# Side-chain replacements in a minibinder against a DUF4065 domain-containing protein

The target is a DUF4065 domain-containing protein.

Target sequence: MRSAVEIASYIIWYCGKMKFSISNLKLQKILYFVQAEFLVNTNNPCFFEEIEAWDFGPVVPVVYRKYKVYGSSNIPTFFVDYNVKLGDAEKELVNGIVDVCADYTASELVEITHNQSPWRDNYKPKWNNVIPLNEIRDYFAED

Starting binder sequence: SLAEKLFSPEDIETLRSILADYKAGDDAWKKKAKALFEKNAGNPEAAKVLAEFFAALEQGNYEDKQEELLGD

Modelled complex:
């Protein structure tokens, strides 16, 4: 089973390859949309860690902590190598999400997640509630 | 300069070497940049400033960050 840290490293590496900028905040939103994509298109999660509803949208806490040293700054993508258990079809799913998200700022992605039921139904300030995978899958399956 | 507040003279020399390699199209700047960041990762302010500068080099829009950090 893949860790979110492994998936995050792949995402950052791919951003470097495609010359997309990425911050910790944007990374968290991309991880959320990647998980949603896997739940809908493969019926399985991409990574095993839970996603929590924070003030600025869905967050995977272990990944947030790993990259918090960068604050609000873009992560230099050449700092990151990846080693992840993804087949070619799975990489295409991840890459597709990253490609779409490249057109949005982190703040725009946060606003999008604030207007979707998985975050909205689970968010309480300071509670860091888990967003259940079934709620994520059900929301994105209707799109 | 902000660099004089945050970094040793040795690390400032390394920053200038990184910038020179970058401007010359020599990818060696990336390895030096990662090493300098790791050396300073225990100081949050220094780490943030380095991350901002190196991300700006990667994106090619570094001139404002160069002036802010190094004064030129």

All structures and binding effects described here are computed predictions, and none is an experimental measurement.

## The aromatic patch of the target

The first step is Lys34Arg, in helix 3 of the binder. Lys34 packs against the target's Phe79 and hydrogen-bonds to its backbone. The replacement is predicted to render the binder far less potent at binding the target, and no reliable pose emerges. Arginine keeps the positive charge, so the fault may lie in the length and shape of its guanidinium group.

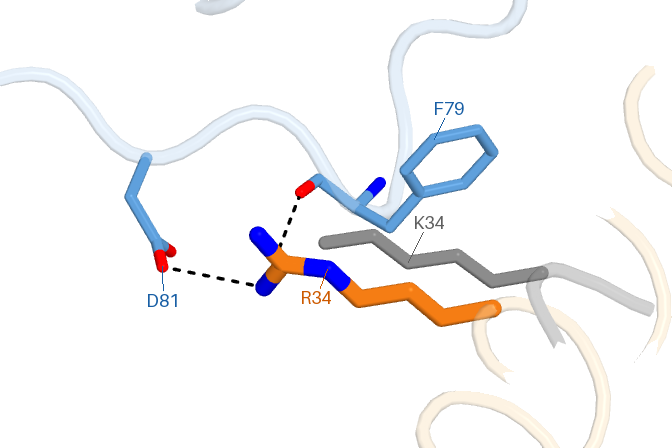
Lys34Arg near the target's Phe79 and Asp81, with the old side chain in gray, the new one in orange and target residues in blue. Each close-up shows one of several predicted models, with close polar atoms joined by dashes; only those that persist from model to model count as bonds in the text.

Trp29Met alters a helix 3 residue that rests on the target's Phe78. Modelled binding deteriorates sharply after this replacement, leaving the binder's position uncertain. Methionine is also hydrophobic, but a flexible chain is probably a poor substitute for the broad, rigid face of an indole ring.

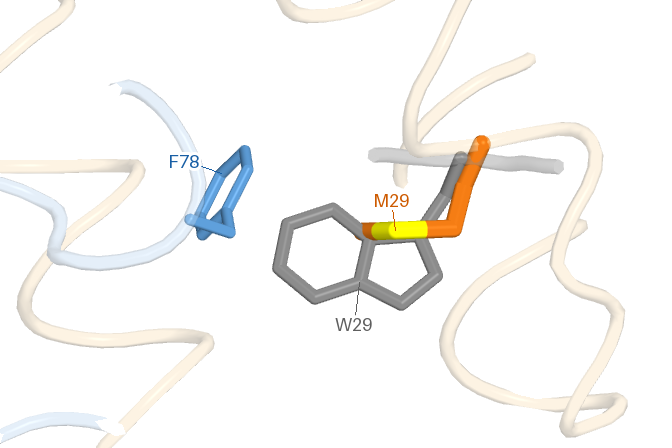
Trp29Met beside the target's Phe78, with the variant laid onto the earlier design's pose.

In helix 4, Ala51Leu enlarges a side chain that touches the target's Tyr70. This greatly weakens predicted affinity, and the complex cannot be modelled with confidence. The alanine may sit so close to the tyrosine that anything much larger pushes the helix away.

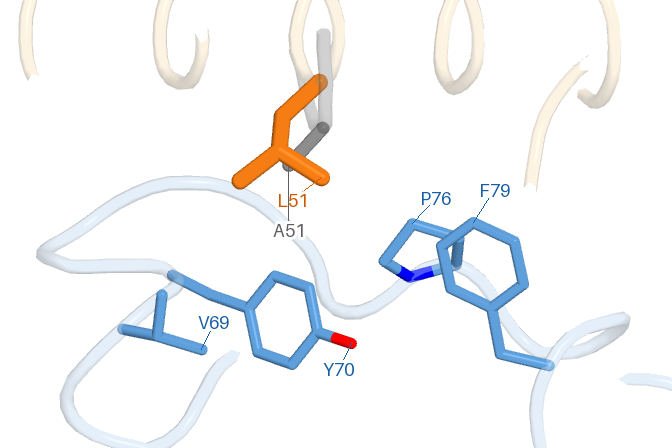
Ala51Leu among the target's Val69, Tyr70, Pro76 and Phe79.

The next step, Phe37His, concerns the helix 3 ring that lies against the target's Val69, Tyr70 and Phe79. Given this replacement, computed binding drops steeply and no dependable pose remains. Histidine is smaller and more polar, and burying its nitrogens in this largely nonpolar patch is likely to be costly.

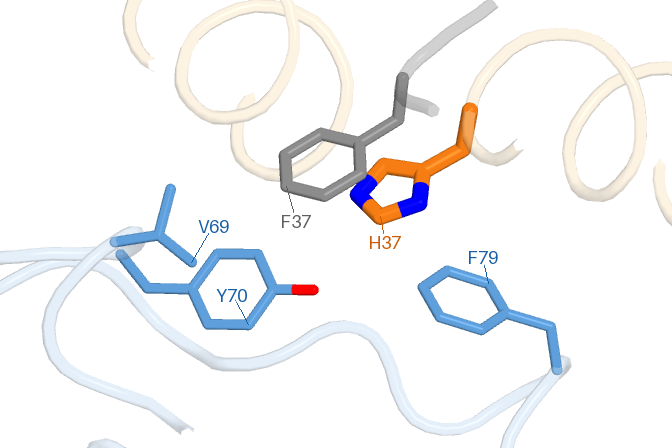
Phe37His with the target's Val69, Tyr70 and Phe79.

Ala51Trp returns to the binder's methyl group beside the target's Tyr70. It renders the binder far less potent in the prediction, again without a credible complex. An indole could in principle stack on a tyrosine, but this result and that of leucine both suggest a lack of room.

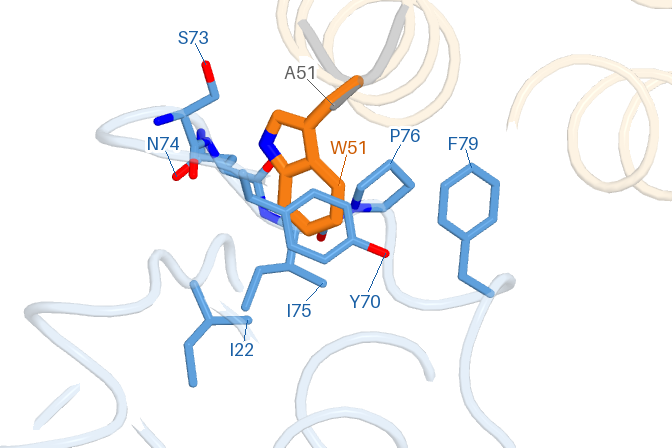
Ala51Trp, laid onto the earlier design's pose, with the target's Ile22, Tyr70, Ser73 to Pro76 and Phe79.

Phe54Ala removes the helix 4 ring that packs against the target's Pro76 and Phe79. Predicted binding deteriorates severely, and the binder has no well-defined placement. Aromatic rings pack well on both proline and phenylalanine, and a methyl group would presumably leave a cavity between them.

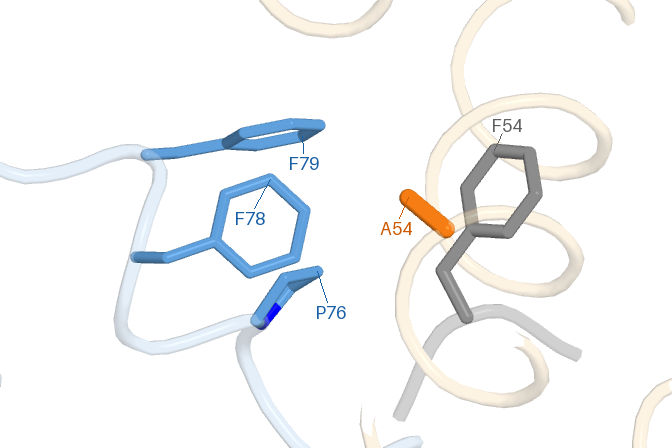
Phe54Ala with the target's Pro76, Phe78 and Phe79.

## Charged residues around the target's Thr77 and Phe78

Glu58Ala truncates a helix 4 residue that hydrogen-bonds to the side chain and backbone of the target's Thr77 and packs against Thr77 and Phe78. The replacement greatly weakens modelled affinity, with no trustworthy pose to inspect. An alanine side chain cannot form hydrogen bonds, so the loss of this polar anchor is the likely cause.

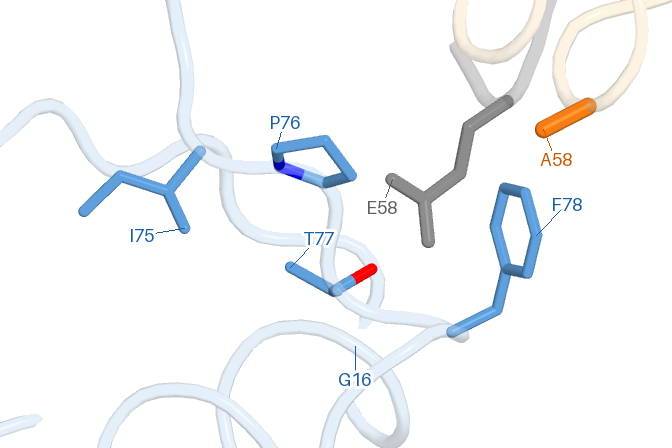
Glu58Ala near the target's Gly16 and Ile75 to Phe78.

Lys30Glu reverses the charge of a helix 3 side chain that lies along the target's Phe78. Computed binding drops heavily, and the arrangement of the two proteins becomes uncertain. Lysine offers a longer hydrocarbon stretch for the ring to rest on, which may matter, although the contacts cannot separate that effect from the change in charge.

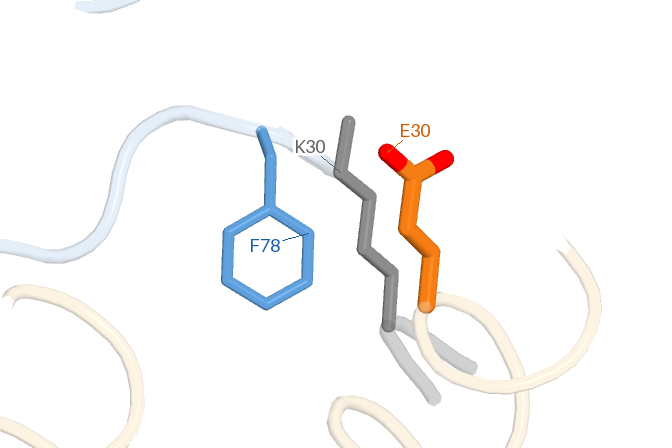
Lys30Glu beside the target's Phe78.

## Helix 4 along the target's loop

The starting sequence is still the best design so far when Ala55Ser adds a hydroxyl to the binder residue touching the target's Asn74. The replacement is predicted to render the binder more potent, and it is carried forward. Ser55 still packs against Asn74, while the binder's Phe54 gains contact with the target's Phe78. No hydrogen bond from the serine appears at this step, so the benefit may come from a subtle reseating of the helix.

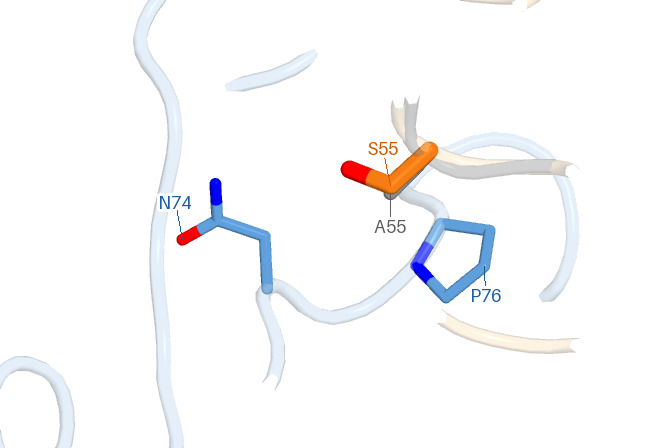
Ala55Ser with the target's Asn74 and Pro76.

Phe54Tyr adds a hydroxyl to the binder ring that, in the Ser55 design, packs against the target's Pro76 and Phe78. Modelled binding deteriorates greatly and yields no convincing pose. The hydroxyl may lack space or a polar partner. Together with the alanine result, this suggests a site closely fitted to phenylalanine.

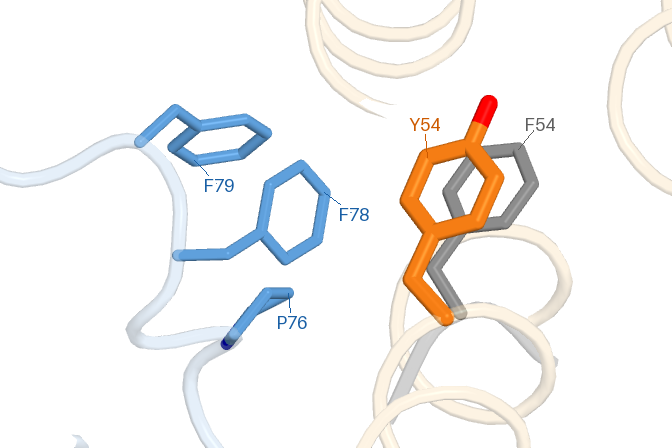
Phe54Tyr with the target's Pro76, Phe78 and Phe79.

Glu52Asp shortens the helix 4 side chain that hydrogen-bonds to the target's Ser73. This improves predicted affinity, and the best design so far now carries both Ser55 and Asp52. The aspartate makes the same hydrogen bond, so the contacts alone do not explain the gain. A shorter side chain may give up less freedom of movement when it binds.

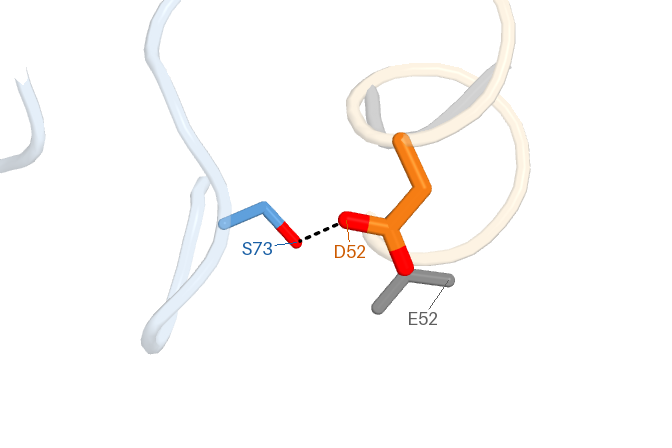
Glu52Asp beside the target's Ser73.

## Contacts with the backbone from the target's Asn74 to Phe79

Lys34Leu places a purely hydrocarbon side chain where the binder's lysine packs against the target's Phe79 and bonds to its backbone. Computed binding drops relative to the best design so far. Leu34 keeps the packing but loses the hydrogen bond, which suggests that the lysine's amino group contributes something that hydrophobic contact cannot replace.

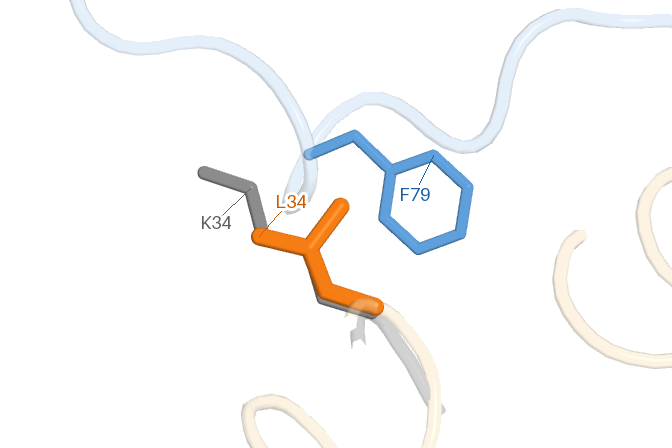
Lys34Leu beside the target's Phe79.

Ser55Met replaces a binder serine that, in the design carrying Asp52, hydrogen-bonds to the backbone of the target's Asn74. It is expected to render the binder far less potent, and no pose can be assigned with confidence. Methionine gives up the hydroxyl and is probably too long for a position so near the target's loop.

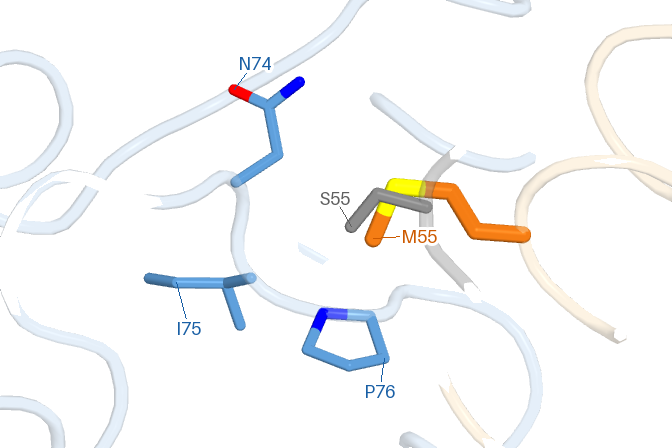
Ser55Met with the target's Asn74, Ile75 and Pro76.

Glu58Ser puts a short polar group in place of the binder's glutamate, which hydrogen-bonds to the target's Thr77 and packs against Thr77 and Phe78. Predicted binding deteriorates. Ser58 still touches Phe78, and the binder's Ala51 gains contact with the target's Pro76, but all contact between position 58 and Thr77 disappears. Serine is apparently too short to reach it. The loss is milder than with alanine, though the two replacements are made in different designs.

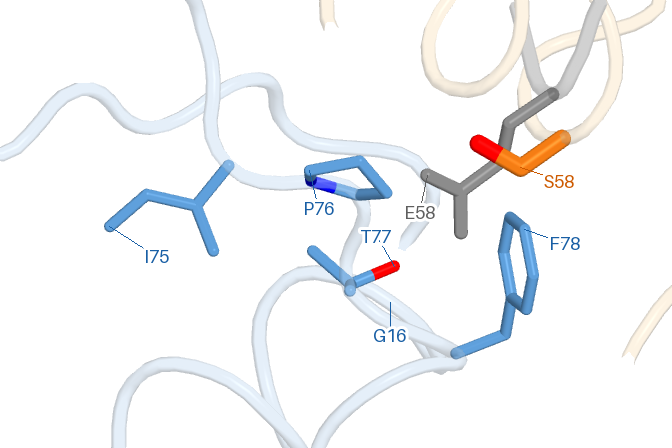
Glu58Ser near the target's Gly16 and Ile75 to Phe78.

Lys34Tyr brings an aromatic ring to the binder position that packs against and bonds to the target's Phe79. The replacement strongly weakens computed affinity and leaves no reliable model of the complex. As with arginine, a broad, flat group may be hard to fit where the slender lysine lies.

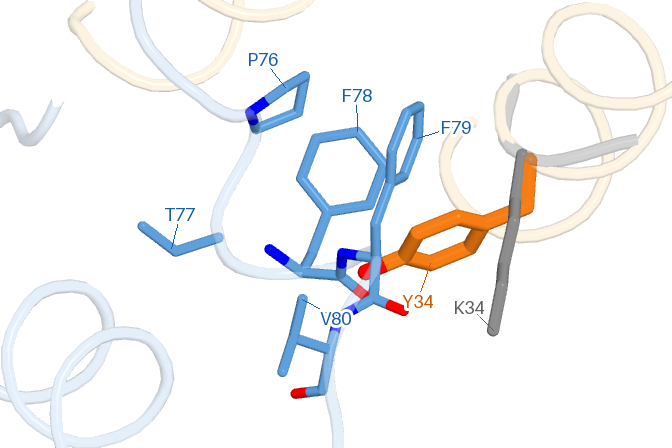
Lys34Tyr, laid onto the earlier design's pose, with the target's Pro76 to Val80.

Lys34Glu reverses the charge at the same contact with the ring and backbone of the target's Phe79. Given this replacement, modelled binding drops, though less than with tyrosine. Glu34 still packs against Phe79 and the binder's Ala51 picks up the target's Pro76, but the backbone hydrogen bond is gone, as expected of a carboxylate that cannot donate one. The variants at this position together suggest a need for a side chain that is both slender and able to donate a hydrogen bond.

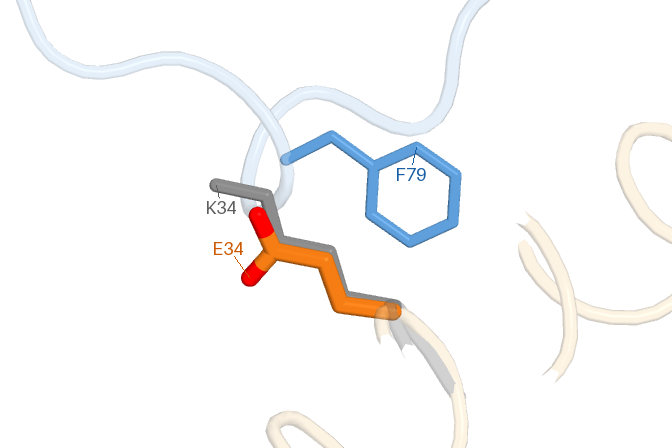
Lys34Glu beside the target's Phe79.

## Small side chains facing the target's Asn74 and Phe78

Ser55Val exchanges the binder's hydroxyl, bonded to the backbone of the target's Asn74, for a branched nonpolar group. It is predicted to render the binder more potent, and it joins Asp52 in the best design so far. Val55 loses the hydrogen bond but packs against both Asn74 and Pro76. The binder's Ala51 also reaches Pro76, and its Gln59 gains a hydrogen bond to the target's Ser21. Compact size therefore seems to matter more than polarity here, with valine filling a space that methionine would overrun.

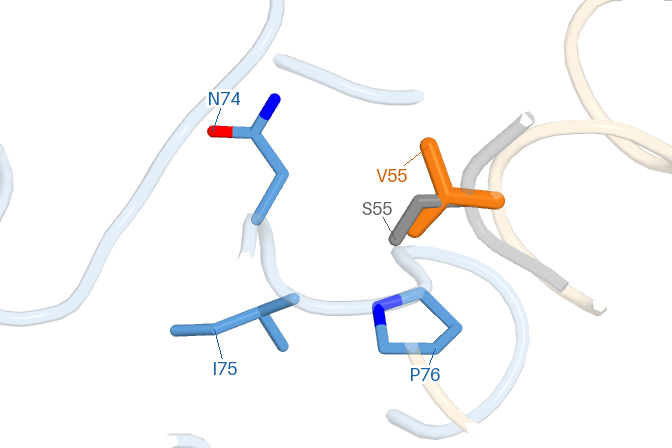
Ser55Val with the target's Asn74, Ile75 and Pro76.

Ala33Met lengthens a helix 3 side chain that touches the target's Phe78. Modelled binding deteriorates sharply after this replacement, and no credible pose is found. The small alanine probably leaves room for the target's ring to settle among the neighbouring binder residues, room that methionine would occupy.

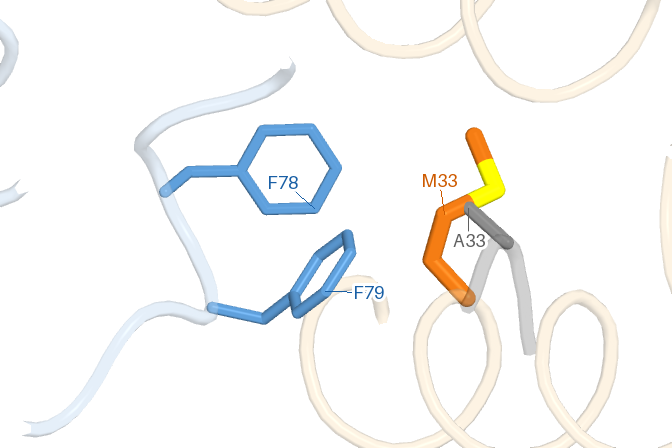
Ala33Met with the target's Phe78 and Phe79.

## What the target asks of a binder

The best design overall carries Glu52Asp and Ala55Val, the latter reached by way of serine. Its predicted binding is far better than that of the starting design, and its interface is modelled with confidence.

Final binder sequence: SLAEKLFSPEDIETLRSILADYKAGDDAWKKKAKALFEKNAGNPEAAKVLADFFVALEQGNYEDKQEELLGD

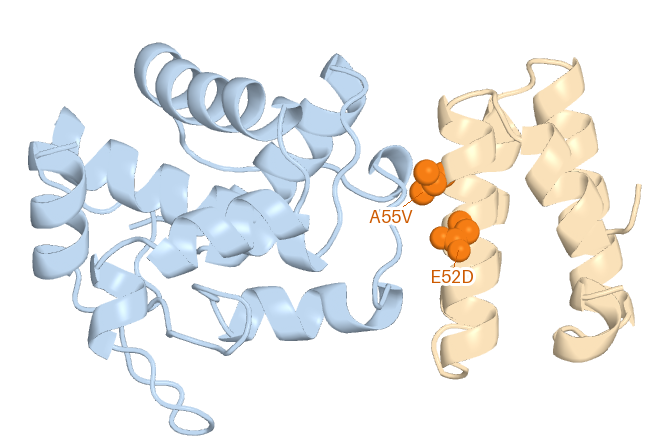
The whole final complex, with the target in pale blue, the binder in pale orange and the side chains that differ from the start as orange spheres.

The predictions favor a binder that fits closely around the target's Tyr70, Pro76, Phe78 and Phe79. Large hydrophobic rings carry this contact, with the binder's Trp29 on Phe78, its Phe37 on Val69, Tyr70 and Phe79, and its Phe54 on Pro76, Phe78 and Phe79. The long chain of the binder's Lys30 also covers Phe78. Between these residues the predictions favor small side chains, namely alanine at binder positions 33 and 51 and a compact valine at 55.

Around this core, the favored polar groups are those with the reach to meet a particular partner. The binder's Lys34 bonds to the backbone of Phe79, and its Glu58 to the side chain of Thr77 and the backbone of Thr77 and Phe78. At position 52, aspartate is preferred to glutamate opposite the target's Ser73. The binder's Lys48 and Gln59 also bond to the target's Ser73 and Ser21 respectively, although no step tests their importance.

The changes to avoid, on these predictions, are long or bulky side chains at binder positions 33, 51 and 55, smaller or more polar substitutes for the aromatic rings, charge reversal at 30 or 34, and short side chains at 58. Even replacements that look conservative, such as Lys34Arg and Phe54Tyr, carry a large predicted cost against this target.